Q: The target is thymidylate kinase from Oceanospirillaceae, with this sequence: MAFFIVLEGLDGVGKTTVARALTEDPYYTYLSTPGKELQPLRSAITEGLGESQTARALFYAATVQAEGERAAILLQQGKSVVMDRYSASTIAYAKARGVEIDLDATLSKVIKPDLTILLTLDEQERQRRLAQRGTTAEDQETLQPEFRQKVLTELRQRCDVEIDLTGCDEWEACFYTLLQFNAFLSTNRSPA

The starting minibinder is: PKGDPKDEKEADELYDEMMGYFDEAFDLMEDEILASEIRNYRTWPKLGKRKFKRTGEFEELIELNKDGIEFLKELIEELKEERRRKQ

A: Every structure and binding outcome here is a computed prediction, not a measurement.

Q: Suppose the binder carries p.Phe52Arg. Does it become a poorer binder?

A: Yes, a far poorer one, by prediction. Phe52, in the binder's second helix, rests against the target's Trp171, and with arginine the complex cannot be modelled reliably. A flexible, charged side chain may be ill-suited to this aromatic spot. The starting design remains the template, the best design so far, on which the next variant is built.

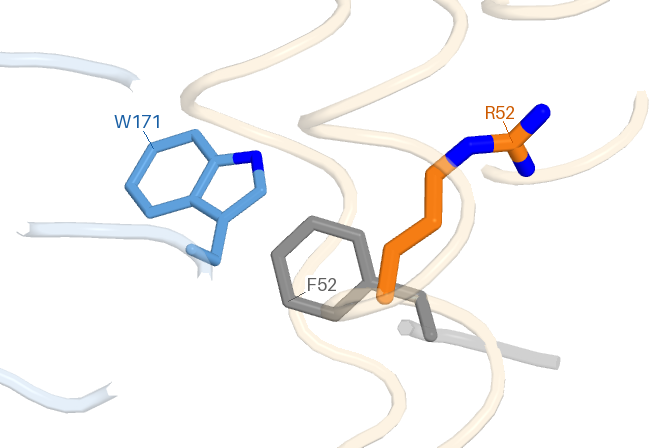
Binder p.Phe52Arg near the target's Trp171, with the old side chain in gray, the new one in orange and target residues in blue. Dashes in these pictures mark polar contacts in a single prediction; the description keeps to bonds found in a majority of the models.

Q: Briefly, what does p.Ile33Leu do to binding?

A: It impairs predicted binding. Ile33, earlier in the same helix, nestles among the target's Met1, Leu185, Asn188 and Arg189. Leucine leaves the binder's placement uncertain. It is just as hydrophobic but branches farther from the backbone, so shape probably matters here.

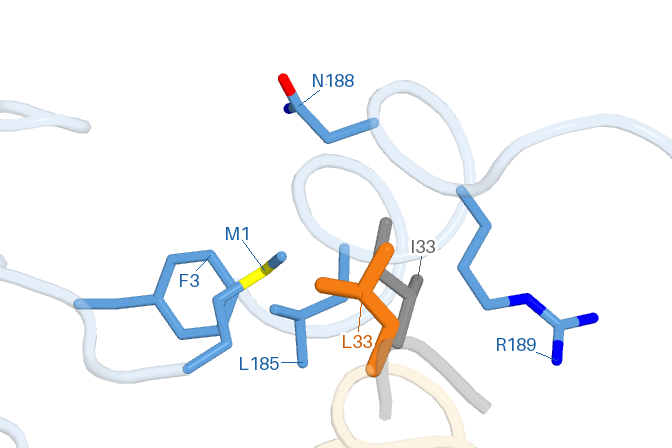
Binder p.Ile33Leu with the target's Met1, Phe3, Leu185, Asn188 and Arg189.

Q: What is the net effect of giving the template p.Glu37Ala?

A: A net loss in predicted binding. Glu37, also in the second helix, lies against the target's Asn182 and Leu185, hydrogen-bonds to Ser186 and forms a salt bridge with Arg189. The alanine variant has no dependable binding arrangement, plausibly because a methyl group offers neither the reach nor the polar atoms.

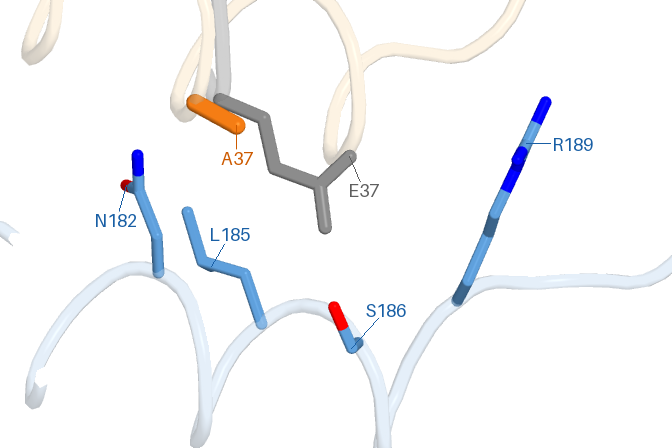
Binder p.Glu37Ala with the target's Asn182, Leu185, Ser186 and Arg189.

Q: Does the p.Lys51Met variant still hold onto the target as well as before?

A: No, it is expected to hold on less well. Lys51, late in the second helix, pairs with the target's Asp169 and leans on Trp171. Methionine keeps a long chain but drops the charge, and the modelled complex becomes doubtful. That suggests the salt bridge matters.

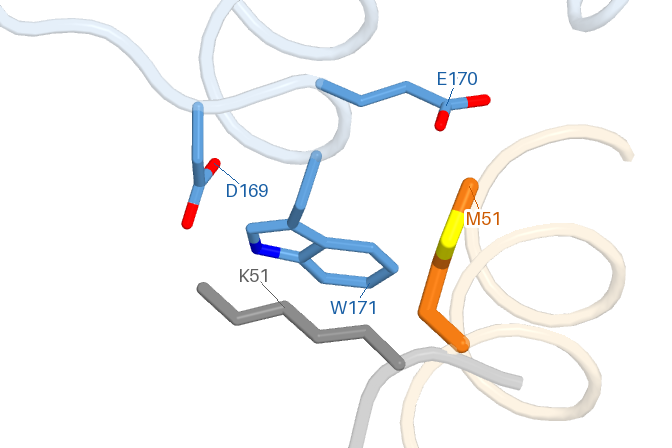
Binder p.Lys51Met with the target's Asp169, Glu170 and Trp171.

Q: Should p.Arg50Tyr go into the affinity-maturation round?

A: No, it seems to undermine predicted binding. The binder's Arg50 forms salt bridges with the target's Glu24 and Glu170, while the tyrosine variant cannot be positioned with confidence. The cause could be the missing charge or the bulky ring, and this substitution cannot separate them.

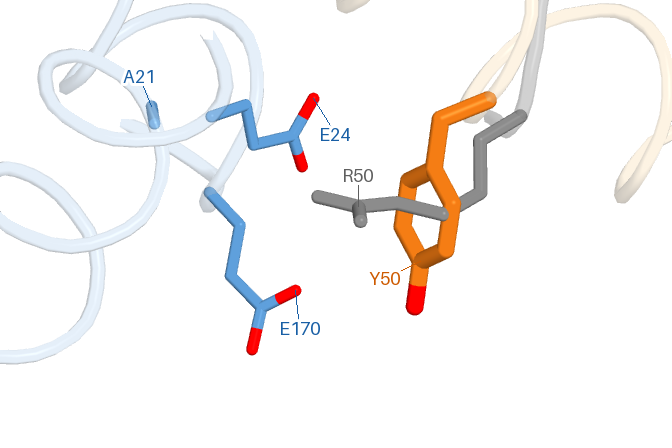
Binder p.Arg50Tyr with the target's Ala21, Glu24 and Glu170.

Q: If p.Trp44Phe is present, is the binder any poorer?

A: No, it is predicted to be about as good as before. Trp44, in the second helix, sits against the target's Trp171 and Phe175. Phenylalanine touches Phe175 and Leu178 and makes a backbone hydrogen bond to Trp171. Elsewhere, the binder's Ser36 loses its hydrogen bond to the target's Tyr27, and the binder's Phe52 parts from Trp171. Gains and losses may cancel, and the template stays as it is.

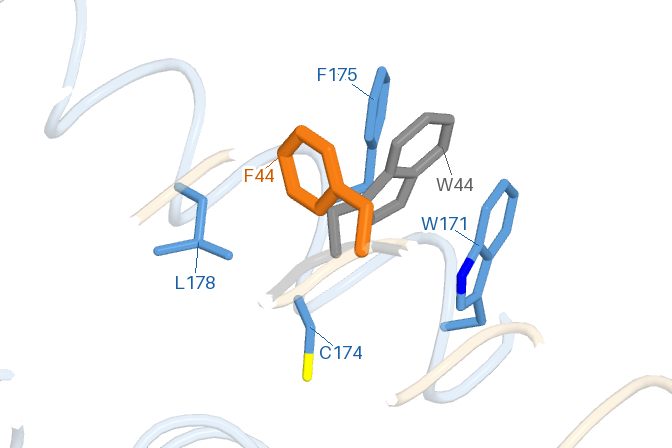
Binder p.Trp44Phe with the target's Trp171, Cys174, Phe175 and Leu178.

Q: In brief, p.Ile33Ser and binding?

A: The prediction is weaker binding. Small, polar serine replaces the isoleucine that fills the space by the target's Met1 and Leu185, and no trustworthy complex emerges. Taken with the leucine result, this suggests the site wants both hydrophobic bulk and isoleucine's particular shape.

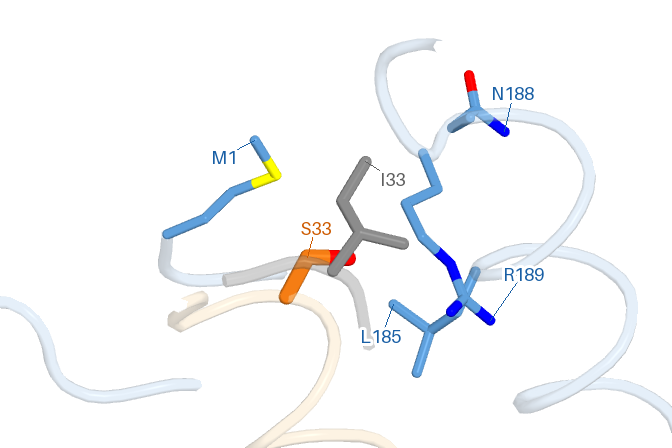
Binder p.Ile33Ser with the target's Met1, Leu185, Asn188 and Arg189.

Q: What is the net effect when the template takes p.Leu34Met?

A: No net effect is predicted. Leu34, in the second helix, only grazes the target's Arg189, and methionine makes no lasting contact. The hydrogen bond from the binder's Ser36 to the target's Tyr27 disappears without evident cost. Position 34 seems peripheral, and the template keeps leucine.

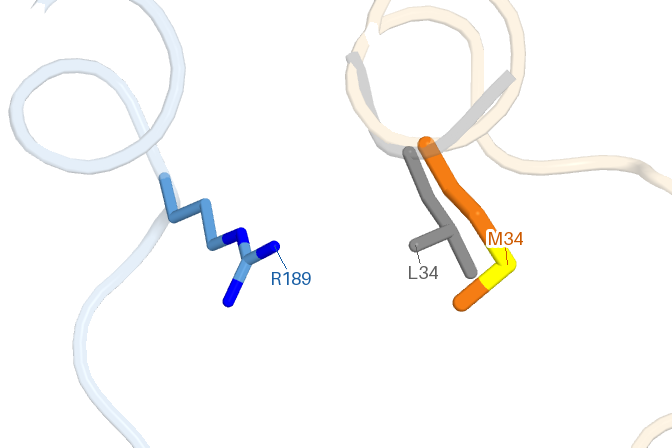
Binder p.Leu34Met near the target's Arg189.

Q: Does the p.Leu64Arg variant keep its hold on the target?

A: It holds on less well in the prediction. Leu64, in the binder's third helix, only brushes the target's Trp171, yet arginine makes the binding arrangement uncertain. So faint a contact does not explain the loss. A charge here might disturb how the binder's own helices fit together.

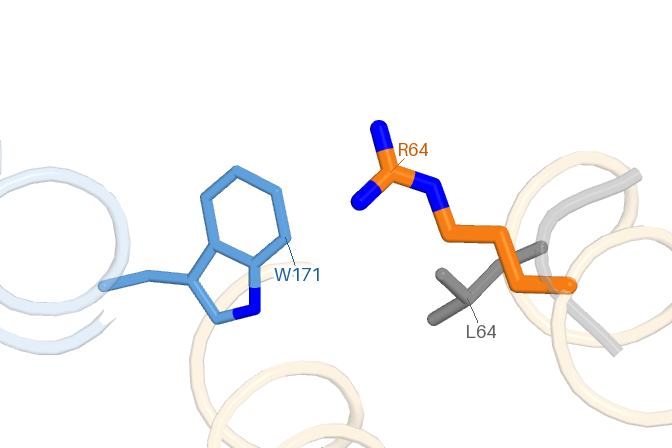
Binder p.Leu64Arg near the target's Trp171.

Q: Does p.Glu32Asp belong in the affinity-maturation round?

A: It is optional, as predicted binding seems unaffected. Glu32, early in the second helix, touches the target's Met1 and hydrogen-bonds to its backbone. The shorter aspartate keeps the contact but loses the bond, which therefore looks dispensable. The template retains glutamate.

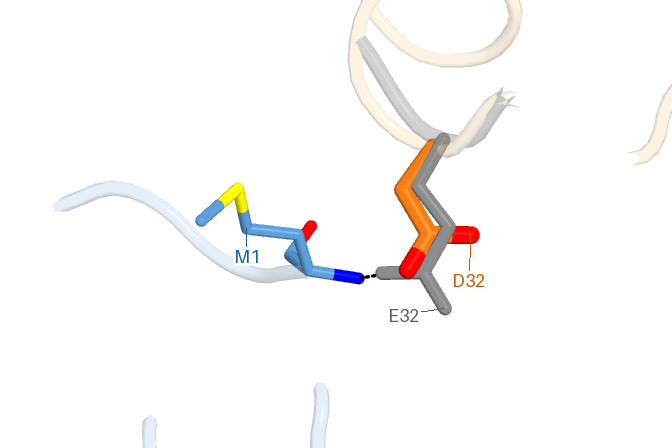
Binder p.Glu32Asp beside the target's Met1.

Q: Suppose p.Arg42Asn is introduced. Does that make a poorer binder?

A: Yes, a poorer one is predicted. Arg42, midway along the second helix, forms a salt bridge with Asp25 in a target loop. With asparagine, the binder finds no convincing position. A short, neutral amide probably cannot replace that long, charged link.

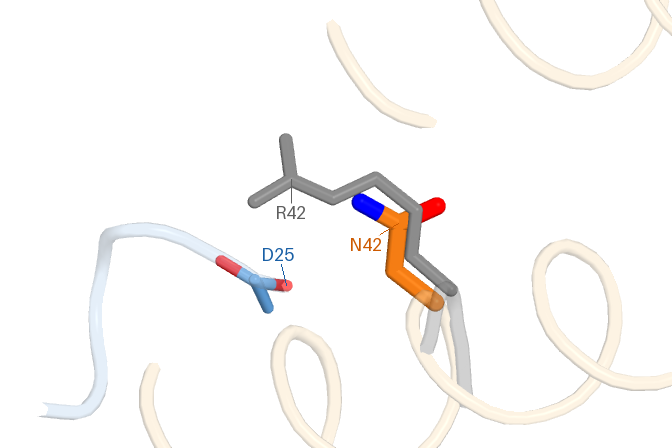
Binder p.Arg42Asn near the target's Asp25.

Q: Briefly, how does p.Trp44Leu affect binding?

A: It improves predicted binding. Leucine keeps tryptophan's contacts with the target's Trp171 and Phe175, reaches Leu178 too, and adds a backbone hydrogen bond to Trp171. Phenylalanine also makes that bond without improving, so the advantage may be that a compact aliphatic side chain fits against Trp171 as well as the other residues. The binder's Phe52 again leaves Trp171, so losing that contact alone is unlikely to explain the arginine result at 52. This variant becomes the template.

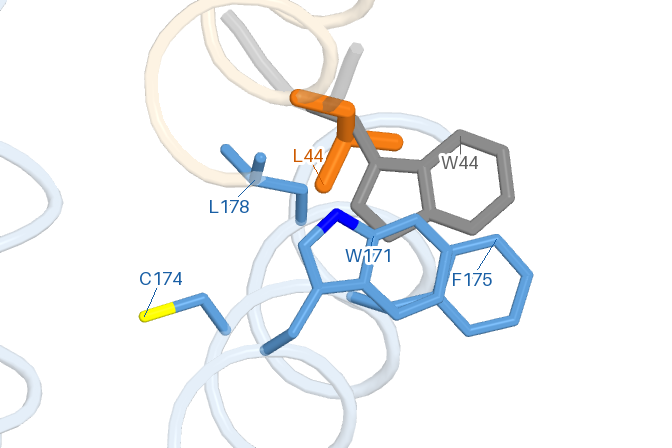
Binder p.Trp44Leu with the target's Trp171, Cys174, Phe175 and Leu178.

Q: What is the net effect of adding p.Lys51Phe to this template?

A: A large net loss in predicted binding. The binder's lysine bridges to the target's Asp169 and lies along Trp171, whereas phenylalanine yields no reliable complex. A ring might seem a natural partner for tryptophan, but both hydrophobic replacements at 51 lose ground, which points to a need for the positive charge.

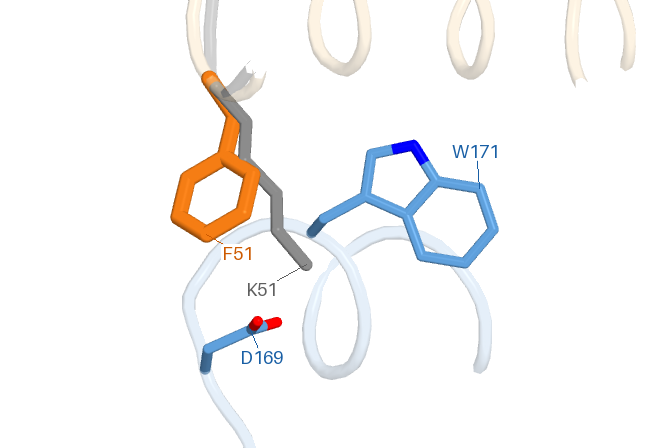
Binder p.Lys51Phe, laid onto the earlier design's pose, with the target's Asp169 and Trp171.

Q: Does the p.Glu37Gln variant hold onto the target as well as the template does?

A: Yes, and it is predicted to hold even better. Glutamine preserves glutamate's contacts with the target's Asn182 and Leu185, the hydrogen bond to Ser186 and the bond from its own backbone to Asn182. It gives up the salt bridge with Arg189 but gains a hydrogen bond to Asn182's backbone, plausibly because an amide can donate where a carboxylate cannot. The binder's Asn40 also loses some packing against Asn182. Given the alanine result, reach and hydrogen bonding seem to count more than charge. Gln37 joins Leu44 in the template.

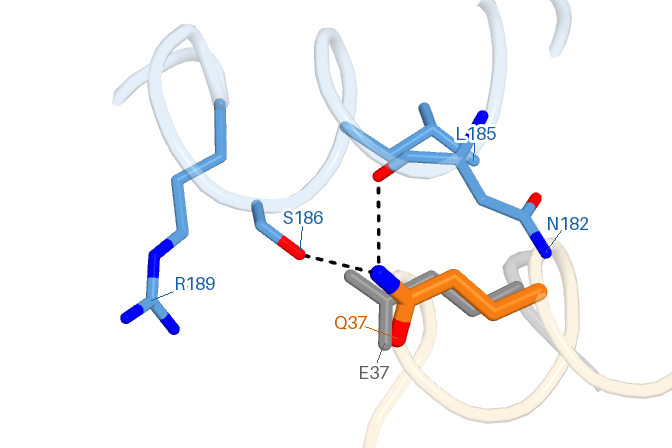
Binder p.Glu37Gln with the target's Asn182, Leu185, Ser186 and Arg189.

Q: Should p.Arg50Asn go forward for affinity maturation?

A: It is optional, since computed binding is about the same. Arginine's salt bridges with the target's Glu24 and Glu170 give way to a glancing contact with Glu24, and the binder's Lys46 loses a salt bridge with the target's Asp25. These charge pairs appear expendable in this template, which nevertheless keeps Arg50.

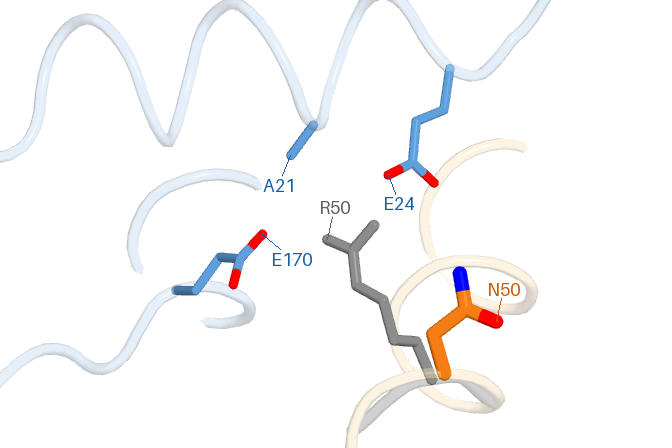
Binder p.Arg50Asn with the target's Ala21, Glu24 and Glu170.

Q: Suppose the substitution is p.Arg50Val. Is the binder poorer then?

A: No, it is modelled as about equally good. Valine abandons the salt bridges with the target's Glu24 and Glu170 and makes no persistent contact of its own. With two smaller neutral residues tolerated, tyrosine's bulk looks a likelier problem than its lack of charge, although tyrosine is tested on an earlier template. Arg50 stays.

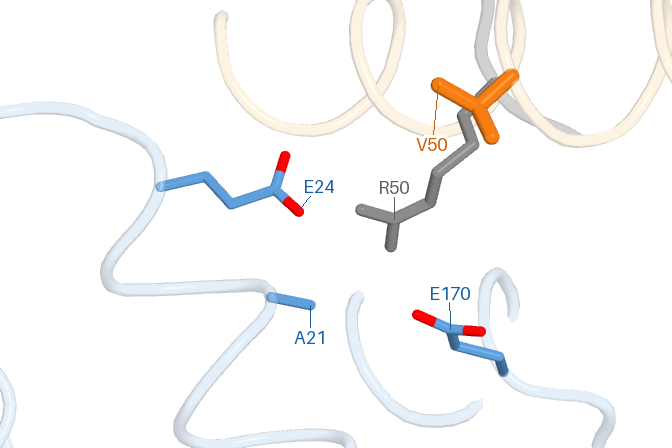
Binder p.Arg50Val with the target's Ala21, Glu24 and Glu170.

Q: In short, p.Ser36Ile and binding?

A: Predicted binding improves. In this template, the second helix's Ser36 only skims the target's Met1, Phe3, Tyr27, Asn182 and Leu185. Isoleucine settles against Phe3, Tyr27, Phe181 and Leu185, apparently filling a hydrophobic hollow that serine leaves vacant. The binder's Ile33 now also reaches the target's Phe3, and the binder's Arg39 meets the target's Asp25, while the binder's Lys46 loses its salt bridge there. Ile36 enters the template.

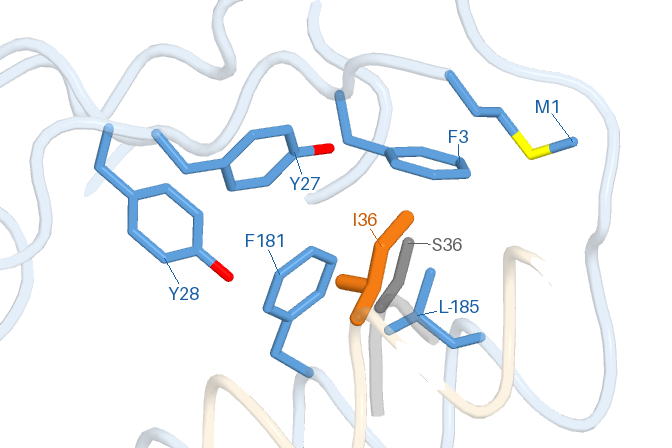
Binder p.Ser36Ile with the target's Met1, Phe3, Tyr27, Tyr28, Phe181 and Leu185.

Q: What is the net effect of altering the template with p.Glu32Met?

A: A large net loss in predicted binding, so the template is unchanged. The binder's glutamate touches the target's Met1 and hydrogen-bonds to its backbone, but with methionine no credible arrangement is found. Aspartate loses that bond harmlessly on an earlier template, so the bond alone is an unlikely explanation. The position may need an acidic, or at least polar, side chain.

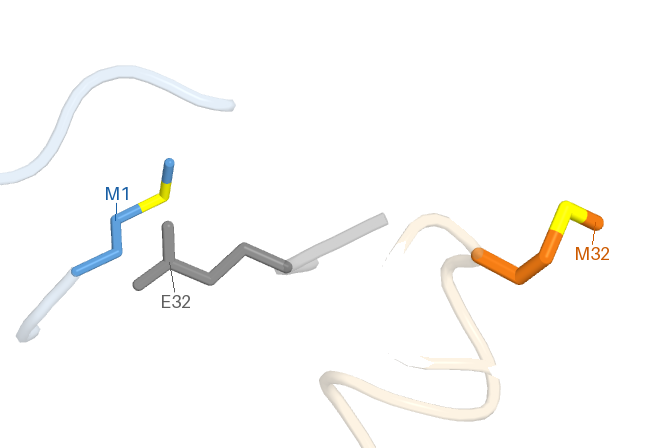
Binder p.Glu32Met, laid onto the earlier design's pose, beside the target's Met1.

Q: Which design is best overall?

A: The one combining p.Ser36Ile, p.Glu37Gln and p.Trp44Leu. It is predicted to bind far better than the starting design, with a confidently modelled interface. Its sequence is: PKGDPKDEKEADELYDEMMGYFDEAFDLMEDEILAIQIRNYRTLPKLGKRKFKRTGEFEELIELNKDGIEFLKELIEELKEERRRKQ

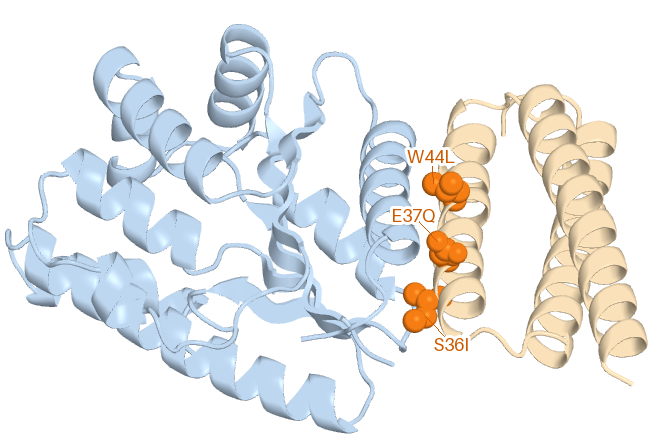
The whole final complex, with the target in pale blue, the binder in pale orange and side chains that differ from the start as orange spheres.

Q: What does this target want from a binder?

A: The predictions favor a helix with closely fitting hydrophobic side chains. Isoleucines at binder positions 33 and 36 cover the target patch of Met1, Phe3, Tyr27, Phe181 and Leu185. Leucine at 44 suits the target's Trp171, Phe175 and Leu178 better than either aromatic residue tried. The binder's Thr43 and Leu47 extend this surface, though neither is varied.

Among polar residues, the predictions favor glutamine at 37, bonding to the target's Asn182 and Ser186, arginine at 42 for the target's Asp25, lysine at 51 for its Asp169, and an acidic residue at 32. The binder's untested Asn40 hydrogen-bonds to the target's Tyr28 and Asn182, and the binder's Asp31 pairs with the target's Arg189. Binder positions 34 and 50 allow some freedom.

The predictions argue against leucine or serine at 33, alanine at 37, asparagine at 42, tyrosine at 50, hydrophobic replacements at 32 or 51, and arginine at 52 or 64.